The antibody Fv covered a mixed surface on the Pseudomonas killer suppression protein HigA: a helix bearing arginines and aspartates, an adjoining hydrophobic patch with exposed loop backbone, and a short strand.

Target sequence: MSLDISYSDKKLRNICEKESVAKRHFPLAVVRTLHRRIDDICAADDLFDLPVTLDFLSRIPPGSFSIALSEGYSALFCAVDQKMPTDVHGNVNWQMVRRIKLVEISRDA

Starting Fv: VH: EVQLVESGGGLVQPGGSLRLSCAASGFTFSIGLMHWVRQAPGKGLEWVASIVTKRGRTYYADSVKGRFTISADTSKNTAYLQMNSLRAEDTAVYYCARGLGLPSQRFFLYWGQGTLVTVSS VL: DIQMTQSPSSLSASVGDRVTITCRASQSISNNLAWYQQKPGKAPKLLIYSASNLQSGVPSRFSGSRSGTDFTLTISSLQPEDFATYYCQQVFDIPLTFGQGTKVEIK

Backbone model:
């Protein structure tokens, strides 16, 4: 029913789960925003329930989006549903996505 | 056709209470968020509160935290704003608003007509 | 909180003029900015979303752009129906904040 979030590696998981770990890698404002985003995702049934704007990426592979963090940082996710939900035109049906993976946290150029 | 209709505005004394309603139609109410935005006479727009209509997670502006409560009833396709301990600076036209589609989720595509709340002795 | 500083507060212009309104964010918000038009006694109308994308049904004389934390709404050739107040809004983070508005008046 709710969104299921996973992480590309243990370091990313620890950053998202532990403020003390996250503060070693990112400024405090970025850490607070990241954890607010994760909290919102954990309380959501789907991507439409999130209170912030998502940036859906049209690059390959399909199913990627980013969420802006503070100070020019962003969090990159991809959909990892067993079968990618698509609409009648073959585009990702984002409303039906239930499993996402945090791939990286990076600073915009 | 998407429609949002506010009701419940009126004249109220400082310290009083008022409940606003936003009746919604033309979209799936239980998907996404509903928002309240206010505008004091002759002034700009101020975001007040938002609710995830299905799960009920809420967000408030600091100016109204502890005094206002946003809620939603998905069986009636209606969002509410309960306003308590009203102050003169709460005088405004209150709009409900909503985005549609993921890119416009907080980009307020649909707005109601607004309902006037006047807080005055 | 993210403050949006909009300029000018008001301007006077003639039909056919090119009009430029700017909005500056107090921190990076990426492209998470909207522009709204509001006429007296009416609700705001979404013009531009995601900084530069024209909302369906909005005339092509409206455009939006971003440079860093500076955002610009441009009306390439002002029409009589464009005399209104314009607001920017950041949608990057809660609280969602608006600029103070720019009133465009007929000269």
């Amino acid at each position: 029913m709710s969104l299921d979030i996973s992480y590309s590696d243990k370091k990313l998981r620890n950053i998202c789960e532990k403020e003390s770990v996250a503060k070693r890698h990112f400024p405090l404002a970025v850490v607070r925003t990241l954890h607010r985003r994760i909290d919102d995702i954990c309380a959501a049934d789907d991507l439409f329930d999130l209170p912030v704007t998502l940036d859906f990426l049209s690059r390959i592979p399909p199913g990627s989006f980013s969420i802006a963090l503070s100070e020019g940082y962003s969090a990159l996710f991809c959909a990892v549903d067993q079968k990618m939900p698509t609409d009648v035109h073959g585009n990702v049906n984002w409303q039906m996505v239930r499993r996402i993976k945090l791939v990286e946290i990076s600073r915009d150029a | 056709e998407v429609q949002l209709v506010e009701s419940g505005g009126g004249l109220v004394q400082p310290g009083g209470s008022l409940r606003l309603s936003c009746a919604a139609s033309g979209f799936t109410f239980s998907i996404g968020l509903m928002h309240w935005v206010r505008q004091a006479p002759g002034k700009g727009l101020e975001w007040v509160a938002s609710i995830v209509t299905k799960r009920g997670r809420t967000y408030y502006a600091d100016s109204v935290k502890g005094r206002f409560t946003i809620s939603a009833d998905t069986s009636k396709n209606t969002a509410y704003l309960q306003m308590n301990s009203l102050r003169a600076e709460d005088t405004a036209v209150y709009y409900c608003a909503r985005g549609l589609g993921l890119p416009s989720q907080r980009f307020f595509l649909y707005w109601g007509q607004g309902t006037l709340v006047t807080v005055s002795s | 909180d993210i403050q949006m500083t909009q300029s000018p507060s008001s301007l006077s212009a003639s039909v056919g003029d090119r009009v430029t309104i700017t909005c500056r964010a107090s921190q990076s918000i990426s492209n998470n900015l909207a522009w709204y038009q509001q006429k007296p006694g009416k609700a705001p109308k979404l013009l531009i979303y995601s900084a530069s994308n024209l909302q369906s049904g909005v005339p092509s004389r409206f455009s939006g752009s971003r440079s860093g934390t500076d955002f610009t709404l441009t009306i390439s050739s002002l029409q009589p129906e464009d005399f209104a107040t314009y607001y920017c809004q950041q949608v990057f983070d809660i609280p969602l904040t608006f600029g103070q508005g720019t009133k465009v008046e007929i000269k």

All structures and outcomes here were predictions, with no affinity measurements behind them. The prefixes H: and L: mark the heavy and light chains, numbered sequentially, and unprefixed residues belong to HigA. Each variant was compared with the parent sequence, the best design up to that point.

## Variant 1

H:Gly32Asn, H:Arg55Tyr and H:Arg106His were examined together. The glycine had grazed Phe48 and Asp49, H:Arg55 had formed a salt bridge with Asp45, and H:Arg106 had hydrogen-bonded to the Pro51 backbone. Predicted binding was greatly diminished. No reliable pose emerged, and the lost salt bridge was only one possible cause.

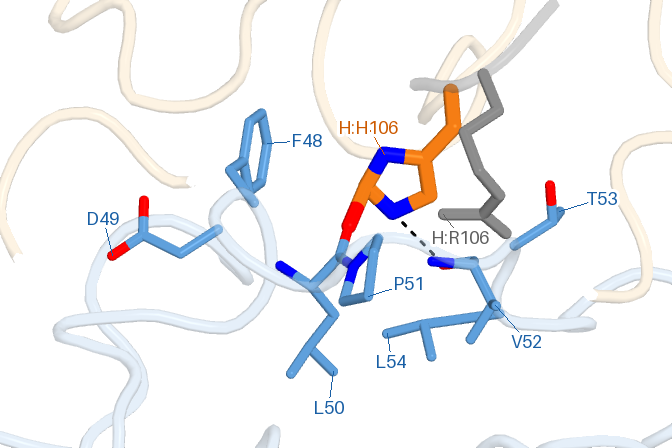
H:Arg106His beside the Phe48 to Leu54 segment, with the old side chain gray, the new one orange and target residues blue. These views use one predicted model apiece and draw its polar contacts as dashes; some don't hold up in repeat predictions, and the text doesn't count them.

## Variant 2

Binding was evaluated for L:Phe92Asn, in CDR-L3, where the ring had rested on Ala68, Leu69 and Ser70 and the backbone had bonded to Arg37. The mutation badly hurt predicted binding. The complex could not be modelled confidently; perhaps asparagine was too short to reach the strand.

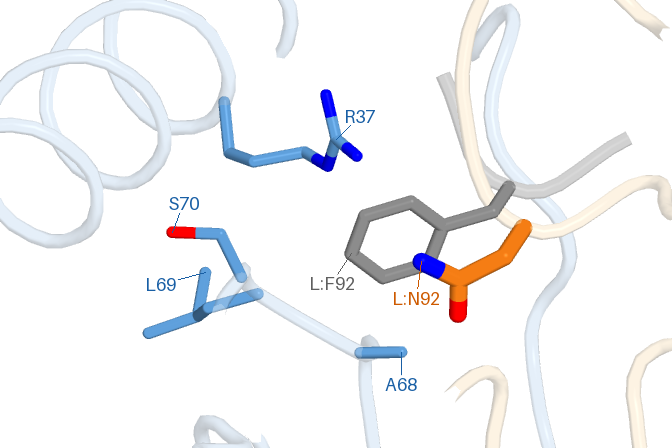
L:Phe92Asn with Arg37, Ala68, Leu69 and Ser70.

## Variant 3

L:Phe92Trp enlarged the same ring on the Ala68 to Ser70 strand. The model suggested that it strongly hindered recognition. Again there was no trustworthy pose, so aromatic character alone seemed insufficient.

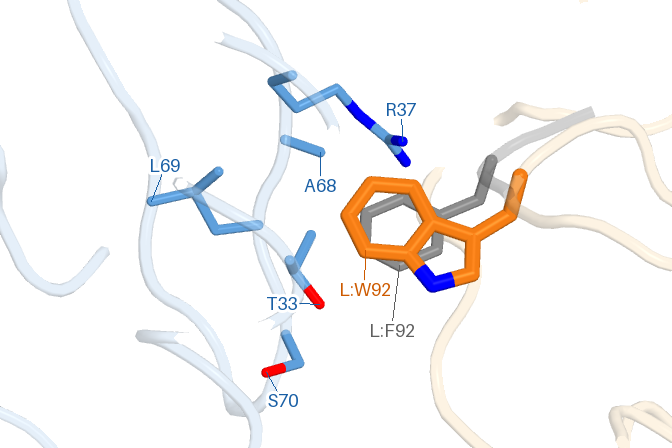
L:Phe92Trp with Thr33, Arg37 and Ala68 to Ser70.

## Variant 4

L:Ser28Asp replaced a CDR-L1 serine that had only brushed Gly72. Compared with the parent sequence, it was predicted to enhance affinity, and it was carried forward. The aspartate hydrogen-bonded to the Gly72 backbone, and H:Arg55 gained contact with Ala43. A carboxylate is a good acceptor for backbone amides, which probably helped anchor this edge of the interface.

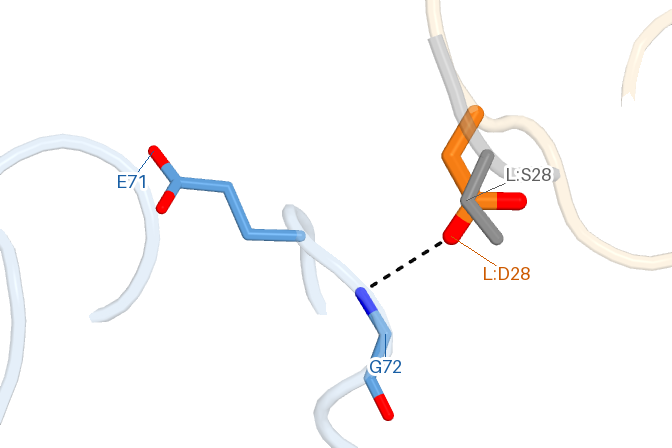
L:Ser28Asp near Glu71 and Gly72.

## Variant 5

H:Pro103Gly and H:Arg106Gln both altered CDR-H3. The proline had made a main-chain hydrogen bond with Leu54, while the arginine had bonded to Pro51 but lain close to the like-charged Arg37. The modelled interface was plausibly far more stable afterward, and both mutations were kept.

Both hydrogen bonds survived and the glutamine also packed against Val52, although H:Arg55 lost Ala43 and H:Leu102 lost Leu54. Relief of charge repulsion and a freer loop backbone were both credible explanations, and the pairing did not separate them.

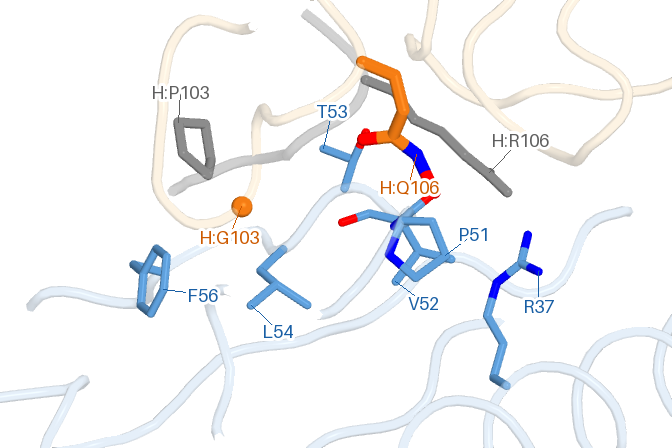
H:Pro103Gly and H:Arg106Gln with Arg37, Pro51 to Leu54, and Phe56.

## Variant 6

H:Val52Ala, H:Gly103Tyr and L:Asp28Ser were examined together. The valine had touched Asp49, the glycine had paired with the Leu54 backbone, and the aspartate had by now bonded to the backbone of Glu71 and Gly72. Predicted binding was sharply diminished, with no dependable pose. Tyrosine may have crowded the loop, but undoing the earlier aspartate could also have contributed.

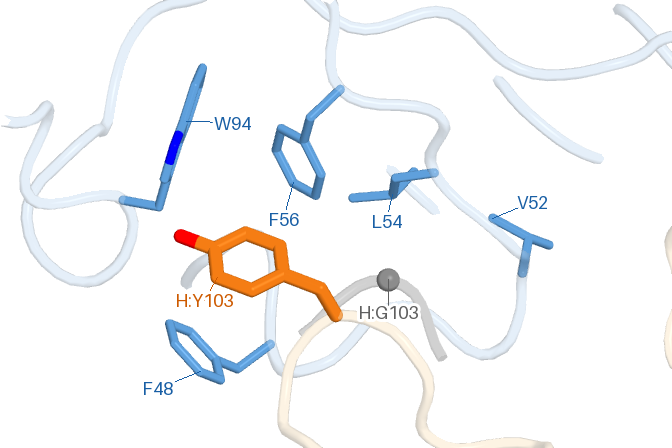
H:Gly103Tyr laid onto the parent pose, with Phe48, Val52, Leu54, Phe56 and Trp94.

## Variant 7

Binding was evaluated for H:Gly103Leu alone, at the residue paired with the Leu54 backbone. It hurt predicted binding severely. The leucine reached Phe48 and Phe56, but the main-chain bond disappeared and H:Leu102 lost Leu47. The new side chain apparently competed with its neighbour for the hydrophobic patch and displaced the loop.

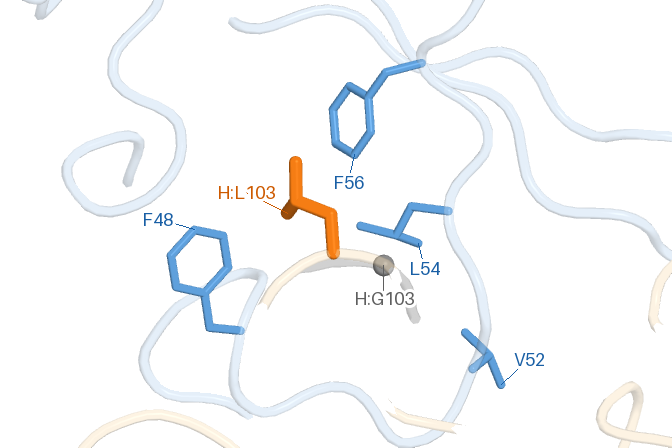
H:Gly103Leu with Phe48, Val52, Leu54 and Phe56.

## Variant 8

H:Gln105Val and H:Gln106Phe replaced glutamines that had hydrogen-bonded to the backbone of Phe48 and Pro51, respectively. The model suggested that recognition was essentially unaffected, and the parent sequence stayed. Both new side chains lay against Pro51, H:Phe107 met Thr53, and the H:Gly32 backbone bonded to Asp49. These gains may have offset the lost glutamine bonds and the missing bond from L:Asn32 to Thr53.

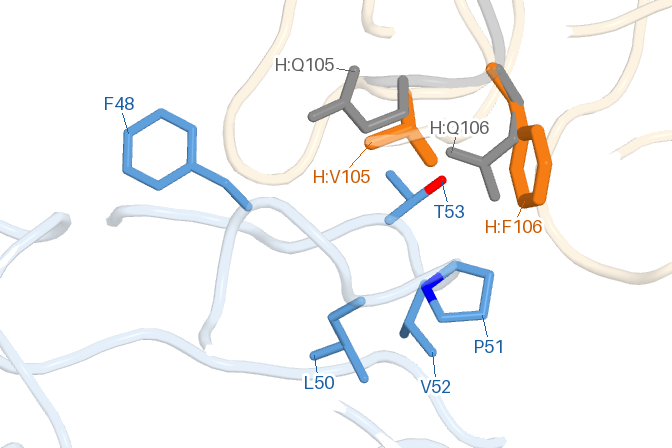
H:Gln105Val and H:Gln106Phe with Phe48 and Leu50 to Thr53.

## Variant 9

H:Ile31Leu, H:Arg57Lys and H:Gln106Gly changed an isoleucine lying on Phe48, an arginine salt-bridged to Asp40, and the glutamine against Pro51 and Val52. Together they were predicted to preserve affinity, and were not adopted. The leucine kept Phe48 and added Gln95, the lysine found no lasting partner, and the glycine hardly reached Pro51. Neither the Asp40 salt bridge nor the glutamine seemed indispensable, though new packing may have compensated.

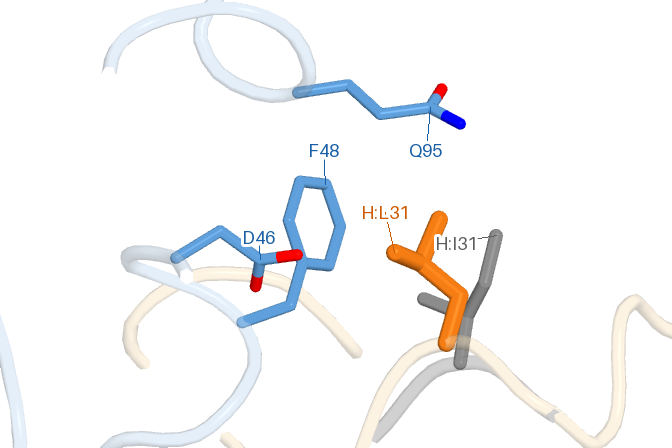
H:Ile31Leu with Asp46, Phe48 and Gln95.

## Variant 10

H:Leu102Ser and H:Gln105Tyr replaced the leucine nestled among Leu47, Phe48, Phe56 and Trp94, and the glutamine bonded to the Phe48 backbone. The modelled interface was plausibly far less stable, and no convincing pose remained. A small polar serine would leave that patch unfilled, although the tyrosine could have shared the blame.

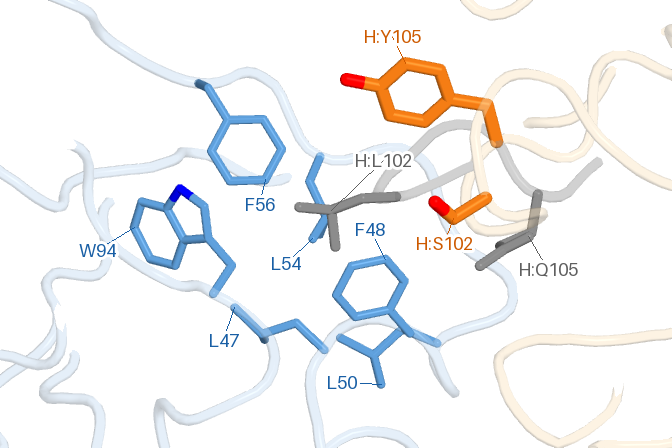
H:Leu102Ser and H:Gln105Tyr laid onto the parent pose, with Leu47, Phe48, Leu50, Leu54, Phe56 and Trp94.

## Variant 11

H:Gly103Arg, L:Phe92Tyr and L:Asp93Leu were examined together. The glycine had paired with Leu54, the phenylalanine had covered Thr33 and the strand, and the aspartate had formed salt bridges with Arg36 and Arg37. Predicted binding was greatly diminished, and the Fv could not be placed reliably. Earlier variants made bulk at H:103 or L:92 suspect, but no mutation was isolated.

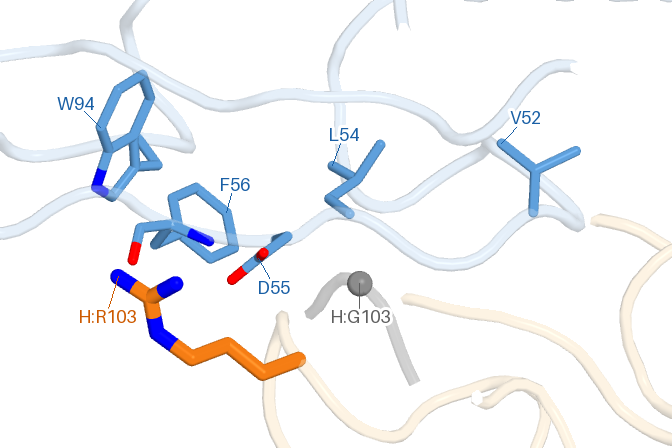
H:Gly103Arg laid onto the parent pose, with Val52, Leu54, Asp55, Phe56 and Trp94.

## Variant 12

Binding was evaluated for H:Gln106Glu with L:Val91Gln. The glutamine had bonded to the Pro51 backbone, and the valine had skimmed Thr53. The pair badly hurt predicted binding and left the pose uncertain. Since phenylalanine and glycine had been tolerated at H:106, a lost hydrogen bond was an unlikely explanation. Burying a negative charge, or a longer polar side chain at L:91, seemed more plausible.

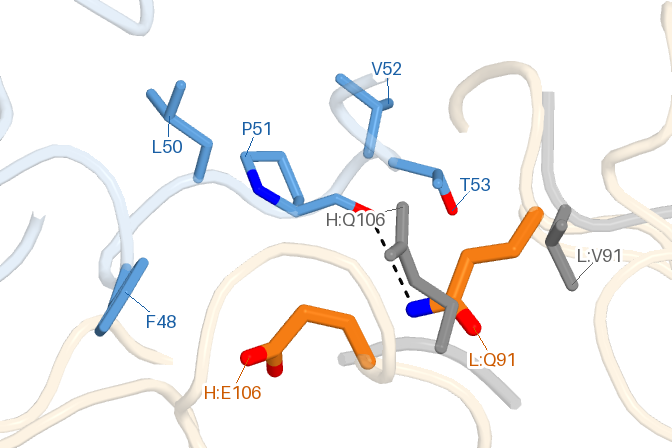
H:Gln106Glu and L:Val91Gln with Phe48 and Leu50 to Thr53.

## Variant 13

L:Phe92Gln removed the ring from Thr33 and the Ala68 to Ser70 strand. The model suggested little effect on recognition, and phenylalanine was retained. The glutamine kept the backbone bond to Arg37, touched Ala68 and hydrogen-bonded to its main chain. Its extra length may have allowed a polar substitute for ring packing that asparagine could not supply, although asparagine had been tried in an earlier parent sequence.

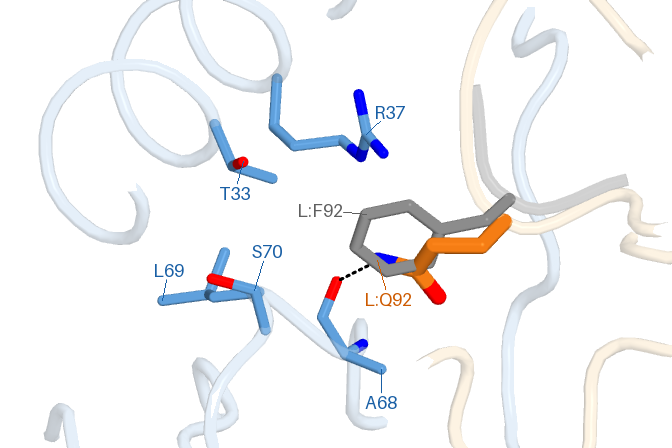
L:Phe92Gln with Thr33, Arg37 and Ala68 to Ser70.

## Variant 14

H:Leu102Lys changed only the leucine among Leu47, Phe48, Phe56 and Trp94. It was predicted to reduce affinity greatly. The lysine made just glancing contact with the two phenylalanines, H:Gln105 lost its bond to Phe48, and H:Lys54 came near the like-charged Arg98. The patch most likely needed a nonpolar occupant and could not accommodate a charge.

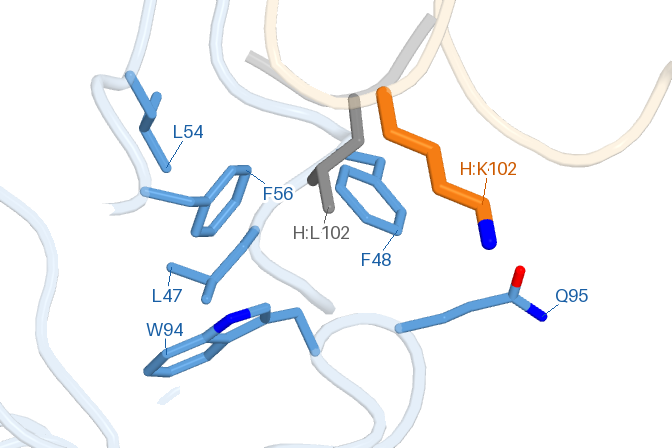
H:Leu102Lys with Leu47, Phe48, Leu54, Phe56, Trp94 and Gln95.

## Variant 15

H:Arg55Asp reversed the charge that had paired with Asp45, while L:Phe92Trp enlarged the ring on Thr33 and the strand. The modelled interface was plausibly much less stable. The aspartate lost the salt bridge and sat near Asp49, where repulsion was likely. The tryptophan kept the phenylalanine's contacts, so these did not explain why it had fared poorly alone, and either mutation could have mattered here.

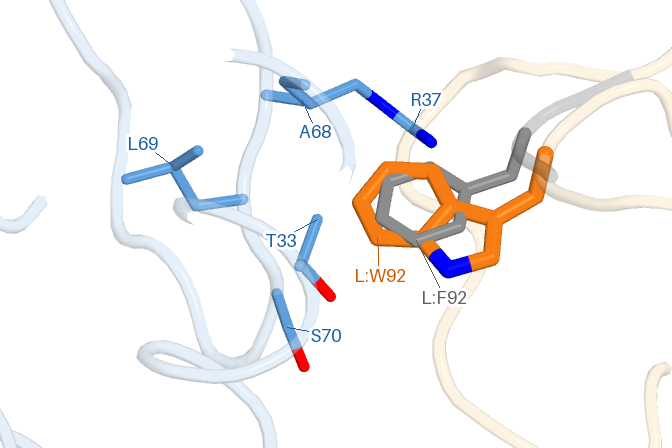
L:Phe92Trp with Thr33, Arg37 and Ala68 to Ser70.

## Variant 16

H:Ser104Tyr, L:Asp93Leu and L:Leu96Phe were examined together. The serine and leucine had lacked persistent target contacts, whereas the aspartate had paired with Arg36 and Arg37. Predicted binding was enhanced, and all three were carried forward.

The tyrosine packed against Thr53, L:Leu93 lay on Arg36, and L:Phe96 lightly touched Pro51. New backbone hydrogen bonds joined L:Ile94 to Arg36 and L:Asp28 to Ser70. Exposed salt bridges often contribute little once desolvation is paid for, so closer packing may have outweighed their loss, though no single mutation could be credited.

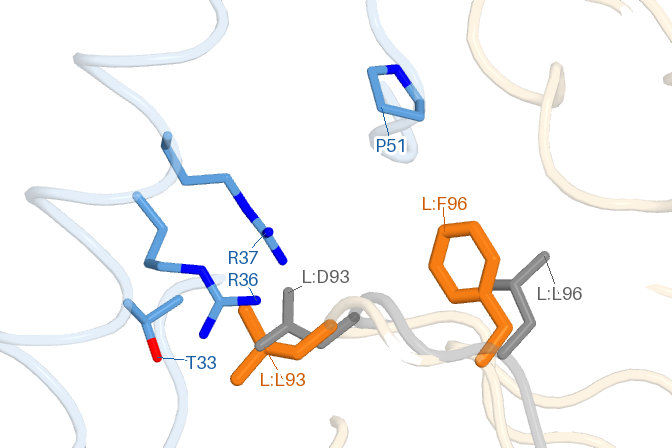
L:Asp93Leu and L:Leu96Phe with Thr33, Arg36, Arg37 and Pro51.

## Variant 17

Binding was evaluated for H:Arg55Glu, L:Ser30Arg and L:Asn32Pro. The arginine had paired with Asp45, the serine had grazed Ala68, and the asparagine had hydrogen-bonded to Thr53. The set severely hurt predicted binding and gave no reliable pose. Glutamate would have faced an acidic surface, while proline may have distorted CDR-L1.

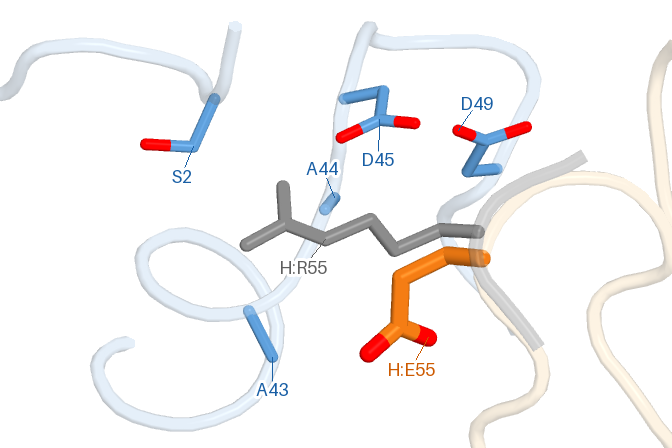
H:Arg55Glu with Ser2, Ala43, Ala44, Asp45 and Asp49.

## Variant 18

H:Tyr104Phe removed the hydroxyl from the ring lying on Thr53. The model suggested that recognition was about the same, and tyrosine stayed. Phenylalanine packed on Thr53 too, implying that the hydroxyl added little.

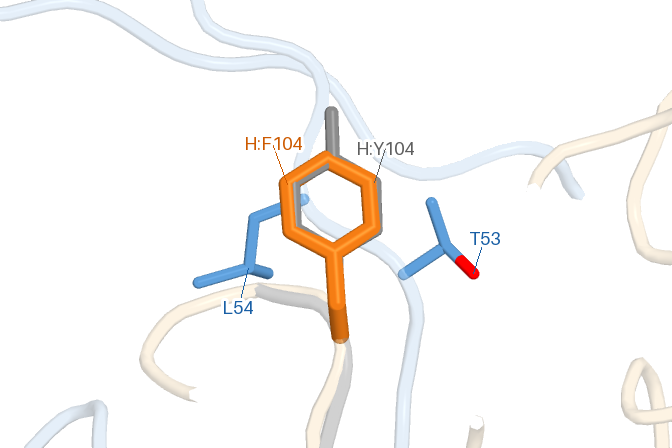
H:Tyr104Phe with Thr53 and Leu54.

## The resulting design

The best design was variant 16, carrying H:Pro103Gly, H:Ser104Tyr, H:Arg106Gln, L:Ser28Asp, L:Asp93Leu and L:Leu96Phe. It was predicted to bind far better than the starting Fv, with a confidently modelled interface.

Final Fv: VH: EVQLVESGGGLVQPGGSLRLSCAASGFTFSIGLMHWVRQAPGKGLEWVASIVTKRGRTYYADSVKGRFTISADTSKNTAYLQMNSLRAEDTAVYYCARGLGLGYQQFFLYWGQGTLVTVSS VL: DIQMTQSPSSLSASVGDRVTITCRASQDISNNLAWYQQKPGKAPKLLIYSASNLQSGVPSRFSGSRSGTDFTLTISSLQPEDFATYYCQQVFLIPFTFGQGTKVEIK

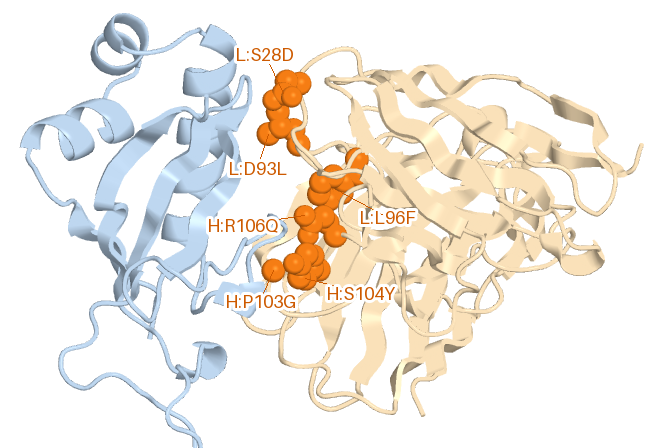
The final complex, with HigA pale blue, the Fv pale orange and side chains that differ from the start as orange spheres.

## What HigA asked of a binder

The predictions favored leucine at H:102, filling the patch of Leu47, Phe48, Phe56 and Trp94, next to a glycine at H:103 that paired with the Leu54 backbone. They also favored an aromatic ring at H:104 over Thr53 and a neutral residue at H:106, although both gains came with other mutations. Arginine at H:55 suited Asp45, and every variant replacing it scored poorly, always alongside other changes.

On the light chain, the predictions favored aspartate at L:28 against the Glu71 and Gly72 backbone, and phenylalanine or glutamine at L:92 along the strand. Leucine at L:93, introduced with phenylalanine at L:96, showed that salt bridges to Arg36 and Arg37 were dispensable in the model.

The choices to avoid, by these predictions, were charged or polar residues at H:102, bulky side chains at H:103, asparagine or tryptophan at L:92, and probably acids at H:55 and H:106.